Mutation trials on a nanobody against a bacterial DUF1566 domain-containing protein

Target, a bacterial DUF1566 domain-containing protein: MKAKKIATLILTVSAVHAAAEHHQTAVADHRSAAWQIEAYSTAAPEFIGRSATIIGISGDVLREGSNGWICQSANPRPVPEAGWSSAHEAMAACHDGEGMKWMTGYMAGEKPQMTRDTFMWMLHGDMGEDNTKPAVFDKGDSTPGEWIESGPHLMLMPKDPASLAHFPTNFDTGAPYVMFSGTDYAHLMIPVTGYYQYQPESAPK

Starting nanobody binder, numbered sequentially along the chain: QLQLVESGGGLVQAGGSMRLSCAASRNIAGGKMGWHRQAPGKQRELVAKIVLIVTDYADSVKGRFTISRDNTKNTVYLQMNSLKVEDTAVYYCAASDAFGKETYWGQGTQVTVSS

Computed backbone of the complex, before any changes:
Amino acid sequence: MKAKKIATLILTVSAVHAAAEHHQTAVADHRSAAWQIEAYSTAAPEFIGRSATIIGISGDVLREGSNGWICQSANPRPVPEAGWSSAHEAMAACHDGEGMKWMTGYMAGEKPQMTRDTFMWMLHGDMGEDNTKPAVFDKGDSTPGEWIESGPHLMLMPKDPASLAHFPTNFDTGAPYVMFSGTDYAHLMIPVTGYYQYQPESAPK
Amino acid sequence: QLQLVESGGGLVQAGGSMRLSCAASRNIAGGKMGWHRQAPGKQRELVAKIVLIVTDYADSVKGRFTISRDNTKNTVYLQMNSLKVEDTAVYYCAASDAFGKETYWGQGTQVTVSS
């Protein structure tokens, strides 16, 4: 026999309360496969992330995908012992095999060896960059006025960086703009809803 | 400044396995890490490298050696299986920061494969 409506309400409230309690005191295991799969797969729209391959912070495949997309932490900074504290701090990104070529070249300080243009999703944004040049990981080292801690966005990674020369470079208009203009790593930033959440002073006026 | 300390070398019979480790004095998770080796009378050669999760191997070791890293421990590993006498060399860990122009080298660890 089902408990009385009052007892059913208590069970229903208890289930909702238990979910809320998961947010209160539990120490999240940010090294776990479950946390990382959720954090990185949500860096793209659900129709991409649900079937993407997920790579963990140790380099292991946490989940084999089927759609040619790869989601992982793209943060070049040291990984904390406890793992990334959030998908934002992980700089979680989703991309394909061409995007992996871009990332590999970028991280190695070499020209990316692309065969075509590609796209990367970062729906959790990133921890900030100097808009004018790569390899700046702290705001204090950034060119004054050029630091941008982005929220949700899409990026176009060009085979030929010069193909982006006609786009603007300023990040404060809400329109797409070129980051790292004039370098081998020039790419188009495409803001989406929430882009300025971490740096509201840079939003268009 | 980056310091690299290799460990795990030694003597092993042909056909055996050995795992090398290299601990970095700080995290370079976005940078390049790798292993080179120098046999007596030969030039130092790349054995394996890793950038992010992308690995690359010398043809002479493909299928036998595996490079991996644990970014939370600032450590890169070289698992060497099916060892051959010609794998005998001093193995050096190498690393660069993300976008770094400088390559840092370990002191090297001897691997000797006996027949």

All structures and effects on binding described here were computed, and none was measured in an experiment.

Trial 1. The V54S and A98E variant probably bound far less strongly than the starting template, according to the prediction. Binder Val54 in CDR2 had rested against the target's helical Met100 and Thr104, while binder Ala98 in CDR3 had grazed target Pro76 and Met107. Polar replacements may have suited these largely nonpolar spots poorly, but the variant could not be placed reliably on the target. Neither mutation was kept.

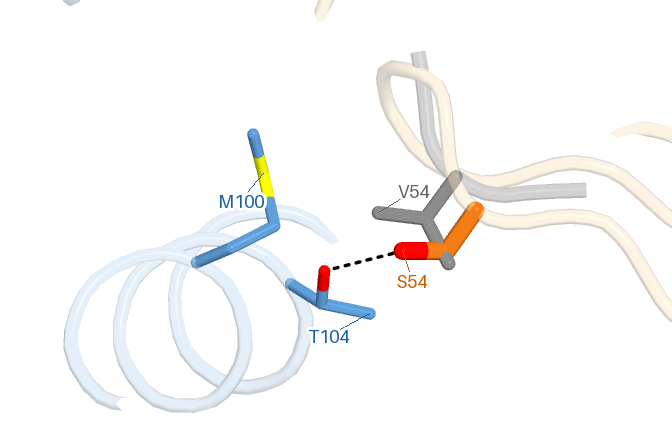
V54S beside target Met100 and Thr104, with the old side chain in gray, the new one in orange and target residues in blue. Here and below, any dashes link polar atoms that lie close in one sampled model; the discussion ignores those that don't recur across predictions.

Trial 2. For G30Y, V51H, V54F and F99Y, the computed effect on binding was strongly unfavorable. Binder Gly30 in CDR1 had made only glancing contact, but Val51 and Val54 had both lain against the target helix. Binder Phe99 had met target Tyr106, Pro134, Ala135 and Phe137. All four replacements added bulk, so crowding was plausible, though there was no dependable structure in which to check. The template was unchanged.

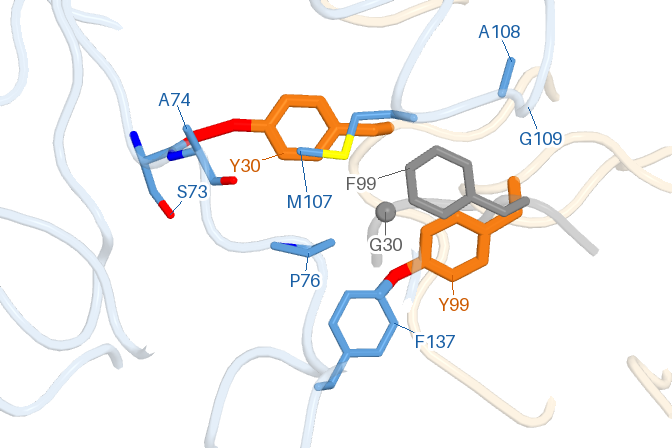
F99Y and G30Y, with target residues including Ser73, Pro76, Met107 and Phe137.

Trial 3. On this prediction, G30Y, I53D, F99L and E102N would make binding much weaker. Binder Ile53 had sat against target Ile55, Gly59 and Met100, a nonpolar patch that would offer little to a charged aspartate. Binder Glu102 had held no stable contact. The variant's position on the target was uncertain, leaving the new contacts unknown, and the set was discarded.

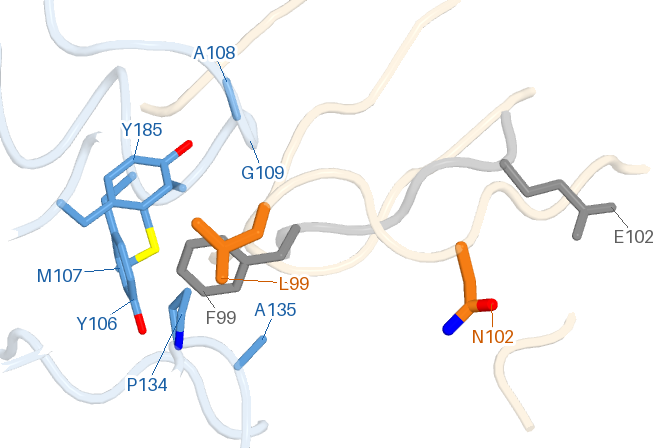
F99L and E102N, with target residues including Tyr106, Met107, Pro134 and Ala135.

Trial 4. With A29D and G30Y applied to the binder, binding was expected to go down sharply. In the template, binder Ala29 had brushed target Arg77 and Val79, and binder Gly30 had brushed target Pro76 and Met107. No reliable complex emerged, and these faint contacts did not explain so large a loss. The starting design remained the template.

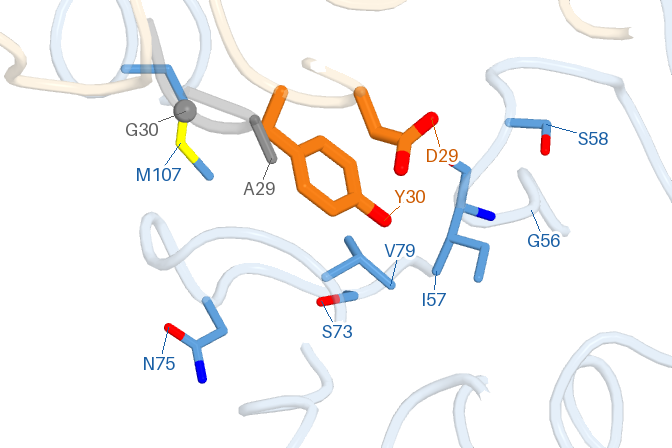
G30Y and A29D, with target residues including Ile57, Ser73, Val79 and Met107.

Trial 5. Scoring G30Y with F99L suggested roughly unchanged predicted binding. Binder Tyr30 hydrogen-bonded to target Ser73 and lay against Asn75, Pro76, Val79 and Met107. Binder Leu99 kept most of the phenylalanine's contacts, including the backbone hydrogen bond with target Met107, but lost Phe137. A gain and a loss may have cancelled. The pair was not kept, but its tolerance cast suspicion on I53D or E102N in trial 3 and, less directly, on A29D in trial 4.

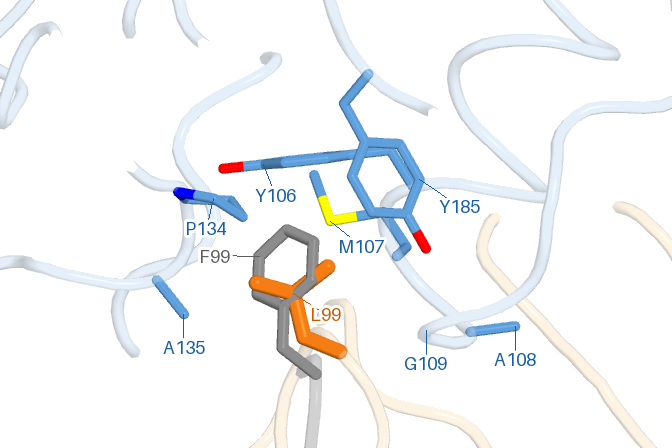
F99L among target residues including Tyr106, Met107, Pro134 and Ala135.

Trial 6. The F99Q and G100R variant probably bound more strongly, as modelled. Binder Gln99 gave up target Pro134 and Phe137 but reached Pro76, retained the backbone bond with Met107, and added hydrogen bonds to Tyr106 and the Ala135 backbone. Binder Arg100 also bonded to that backbone, where glycine had made no lasting contact. This target loop appeared to reward polar partners, although the two effects were not separated. The variant became the template.

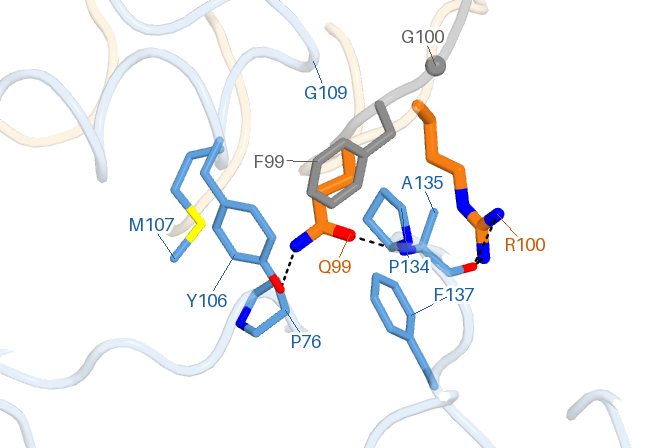
F99Q and G100R, with target residues including Pro76, Tyr106 and Ala135.

Trial 7. The computed effect of I28T, A29F, G30Y and D97E on binding was favorable. Binder Ala29 had leaned on target Val79, whereas Phe29 covered target Ile55, Ser58 and Gly59. Binder Tyr30, replacing a barely engaged glycine, met target Ile57, Ser73 and Met107 and hydrogen-bonded to the Ser73 backbone. Binder Thr28 made no steady contact and Glu97 only light ones, so the two rings, spreading CDR1 over the target's loop and strands, were the likeliest contributors. All four mutations entered the template.

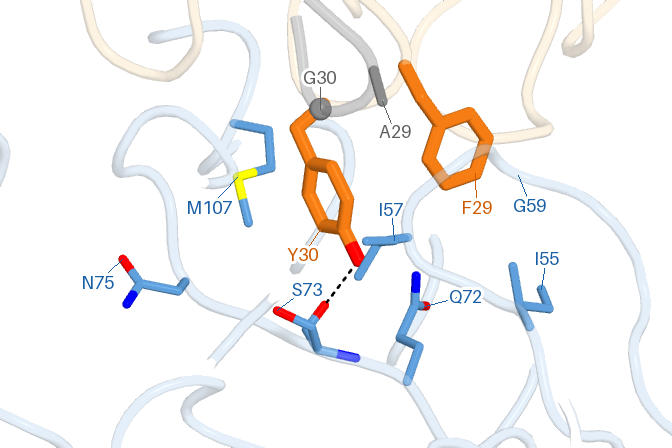
A29F and G30Y near target Ile55, Ile57, Gly59 and Ser73, with the old binder laid onto the new pose.

Trial 8. V51L with E97V would, on this prediction, make binding far weaker. Binder Leu51 added target Met107 to the valine's contacts with Thr104 and Ala108, while binder Val97 lost the glutamate's light touch on target Pro78 and Met107. The binder shifted, and its Phe29 left target Ile55 and Ser58. The longer leucine may have pushed the binder out of position, though E97V could also have been responsible. Both were dropped.

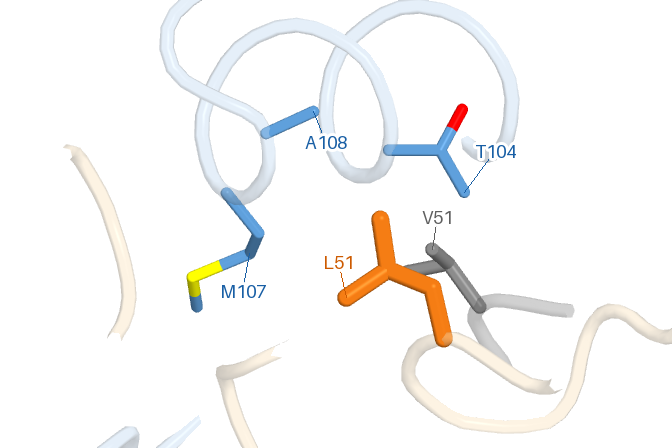
V51L beside target Thr104, Met107 and Ala108.

Trial 9. When K32V, I53D, Q99N and R100G were applied, predicted binding went down. Binder Val32 traded the lysine's salt bridge with target Glu110 for contact with Ala108. Binder Asp53 lost target Met100, and binder Gly100 lost the arginine's contact in this template with target Phe137. The shorter binder Asn99 bonded to the backbone of target Tyr106 but no longer to that of Ala135, and it lost Pro76. Any of these losses could have mattered, and the template stood.

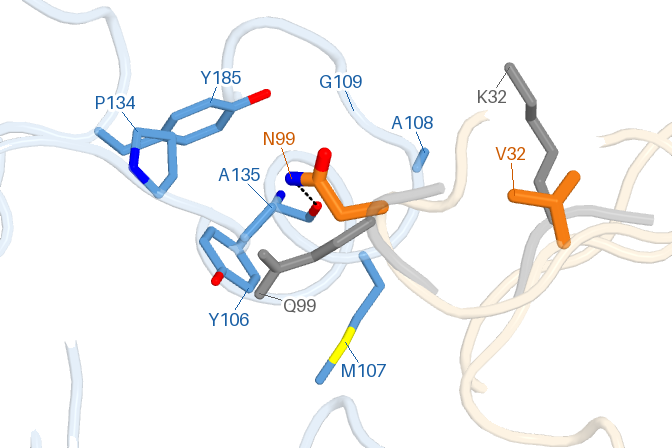
Q99N and K32V, with target residues including Tyr106, Met107, Ala108 and Ala135.

Trial 10. Modelling N27R, K32W and V51H suggested much poorer binding to the target. Binder Asn27 had hydrogen-bonded to the backbone of target Ile57, binder Lys32 had paired with target Glu110, and binder Val51 had fitted against target Thr104 and Ala108. No trustworthy placement was obtained, and nothing was kept. As in trials 2 and 8, a larger residue at binder position 51 accompanied a large loss, consistent with limited room against the helix.

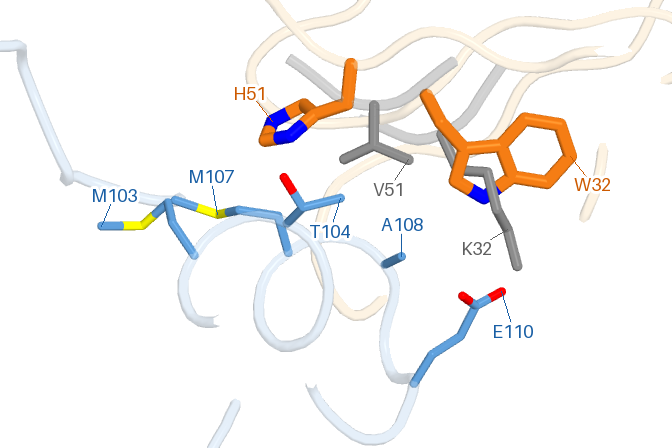
V51H and K32W, with target residues including Thr104, Ala108 and Glu110.

Trial 11. The N27I, F29L, K49Y and V54I variant was predicted to bind far less strongly. Binder Ile27 could not supply the asparagine's hydrogen bond to target Ile57, and binder Leu29 touched target Ile57 and Ser58 but left Ile55 and Gly59. Replacing binder Lys49 removed a salt bridge with target Glu110. Binder Ile54 met target Thr104 just as valine had, so the other three mutations seemed likelier causes. The template was retained.

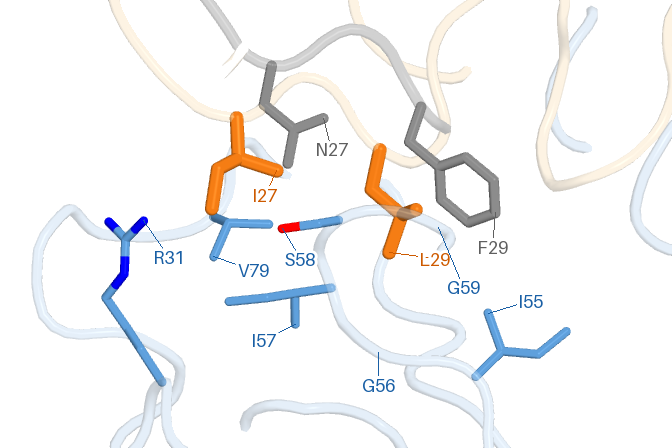
F29L and N27I, with target residues including Ile55, Ile57, Ser58 and Gly59.

Trial 12. For L52A and A98M, the calculation gave an unfavorable effect on binding. Binder Leu52 had packed against target Met100 and Met103, whereas alanine only skimmed Met107. Binder Met98 extended the alanine's contact with target Pro76 to Tyr106, Met107 and Phe137. The binder moved, however, and its Phe29 slid from target Ile55 and Ser58 to Arg77 and Pro78. Extra CDR3 packing apparently did not make up for the losses elsewhere, and the pair was set aside.

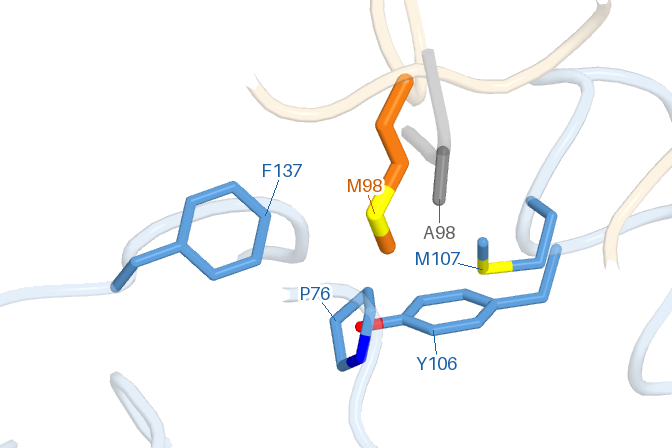
A98M among target Pro76, Tyr106, Met107 and Phe137.

Trial 13. On this prediction, G31Y, K32V and I53V would make binding stronger. Binder Val32 gave up the lysine's salt bridge with target Glu110 and settled against Met107 and Ala108, a nonpolar surface suited to valine. Binder Tyr31 lightly touched target Pro78 and Met107, where glycine had no steady contact, and binder Val53 kept target Met100. Binder Tyr30 gained a hydrogen bond to target Gln72, and binder Asn27 moved its bond to the target Ser58 backbone. Binder Lys49 and Arg100 both paired with target Glu110, perhaps making Lys32 dispensable. All three mutations joined the template.

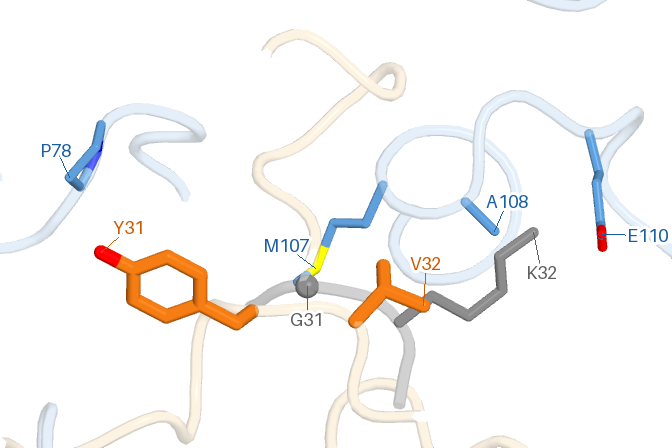
K32V and G31Y, with target Pro78, Met107, Ala108 and Glu110.

Trial 14. With N27Y, F29D, A98V and K101Y applied, binding was expected to fall steeply. Binder Tyr27 lost the bond to target Ser58 and rested on target Arg31. Binder Asp29 touched only target Ile57, leaving the patch the ring had covered. Binder Val98 added target Tyr106, but binder Tyr101 lost the lysine's hydrogen bond to the target Ala135 backbone and its contact with Phe137. Both ends of the interface appeared to loosen, and none of the mutations was kept.

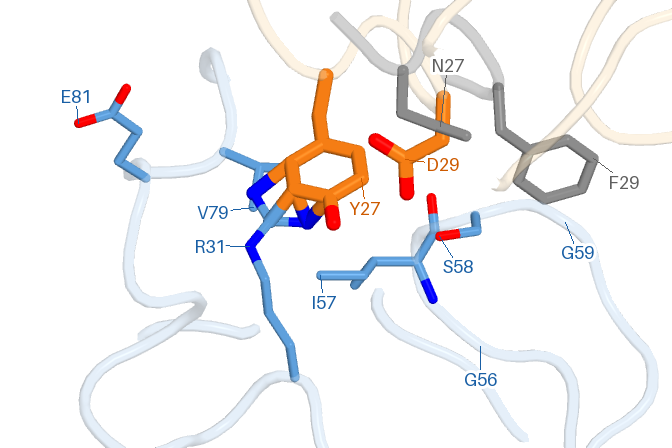
F29D and N27Y, with target residues including Arg31, Ile57, Ser58 and Gly59.

Trial 15. Scoring Y30K with Q99I suggested much poorer predicted binding. Binder Lys30 bonded to the backbone of target Ser73 and Asn75, but lacked the tyrosine's packing against Ile57 and Val79 and its bond to Gln72. Binder Ile99 touched target Ala135 and Phe137, with none of the glutamine's hydrogen bonds to Tyr106, Met107 and Tyr185. Each site seemed to need both packing and hydrogen bonding, and each replacement offered only one. The template stayed as it was.

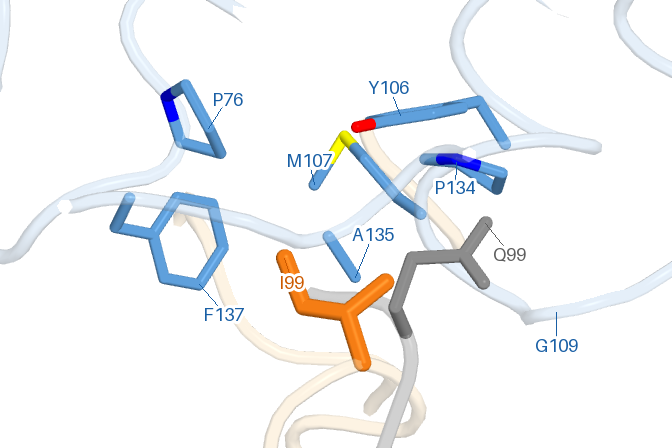
Q99I among target residues including Tyr106, Met107, Ala135 and Phe137.

Trial 16. The Y30K, Y31I, Q99M and R100G variant probably bound much less strongly, by computation. Binder Lys30 again made hydrogen bonds without the ring's packing, and Ile31 lost the light contacts of Tyr31. Binder Met99 occupied much the same site as glutamine but formed no hydrogen bonds. Removing binder Arg100 cost a salt bridge with target Glu110 and a bond to the Ala108 backbone. The shares of these losses could not be separated, and the variant was discarded.

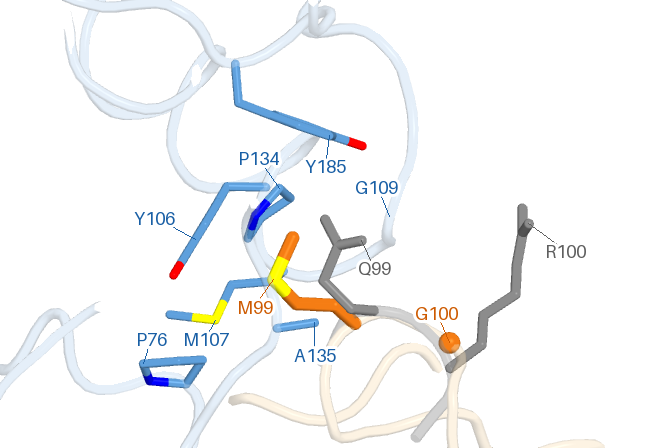
Q99M and R100G, with target residues including Tyr106, Pro134, Ala135 and Tyr185.

Trial 17. The predicted effect of F29S, Y31N and K101Y on binding was strongly unfavorable. Binder Ser29 merely grazed target Ile57 and Val79, in place of the phenylalanine's cover of Ile55, Ser58 and Gly59. Binder Asn31 and Tyr101 both lost touch with the target. The hydrogen bonds from binder Asn27 to target Ser58 and from binder Tyr30 to target Gln72 also disappeared, suggesting that the replaced rings had helped seat CDR1. These mutations were not kept.

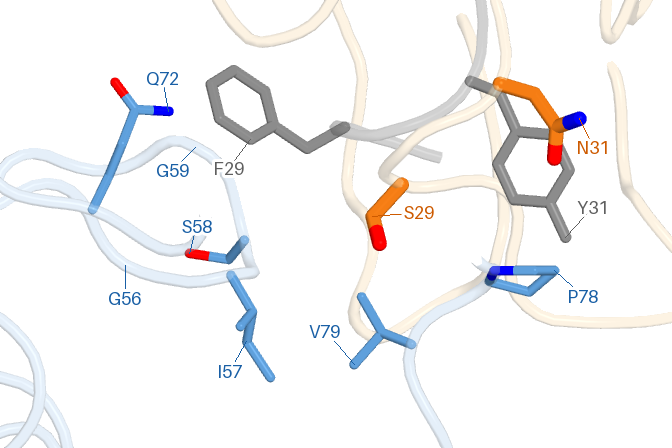
F29S and Y31N, with target residues including Ile57, Ser58, Gln72 and Val79.

The best design came from trial 13 and carried I28T, A29F, G30Y, G31Y, K32V, I53V, D97E, F99Q and G100R. It was predicted to bind far better than the starting nanobody, and its interface was modelled with confidence.

Final nanobody: QLQLVESGGGLVQAGGSMRLSCAASRNTFYYVMGWHRQAPGKQRELVAKIVLVVTDYADSVKGRFTISRDNTKNTVYLQMNSLKVEDTAVYYCAASEAQRKETYWGQGTQVTVSS

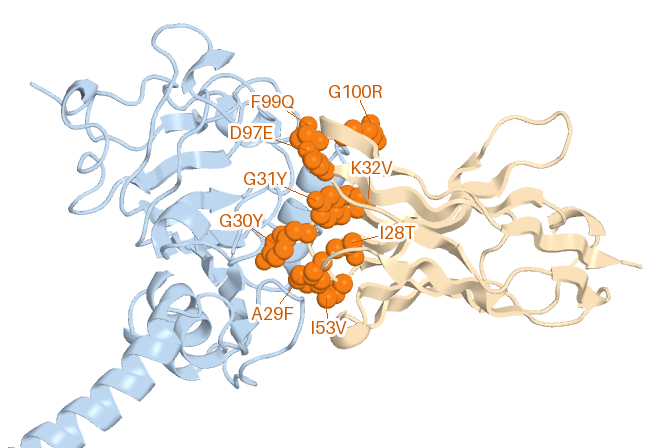
The whole final complex, with the target in pale blue, the binder in pale orange and side chains that differ from the start as orange spheres.

Because mutations were always made in groups, the preferences of single positions remained inferences. In CDR1, the predictions favored aromatic rings: binder Phe29 over target Ile55, Ser58 and Gly59, and binder Tyr30 against target Ile57 and Val79 while bonding to Gln72 and Ser73. Binder Asn27 added a polar link to target Ser58. Along the target helix from Met100 to Ala108, they favored aliphatic side chains, with valines at binder positions 32, 51, 53 and 54 and leucine at 52. In CDR3, they favored binder Gln99, long enough to pack and able to hydrogen-bond with target Tyr106 and Tyr185. Positive charges completed the interface, with binder Lys49 and Arg100 at target Glu110 and binder Lys101 at target Ala135 and Phe137.

The predictions argued against aspartate at binder position 29 or 53, loss of the ring at 29 or 30, added bulk at 51 and a shortened side chain at 52. They also disfavored variants that replaced binder Gln99 with a nonpolar residue or removed the basic side chains at 49, 100 or 101.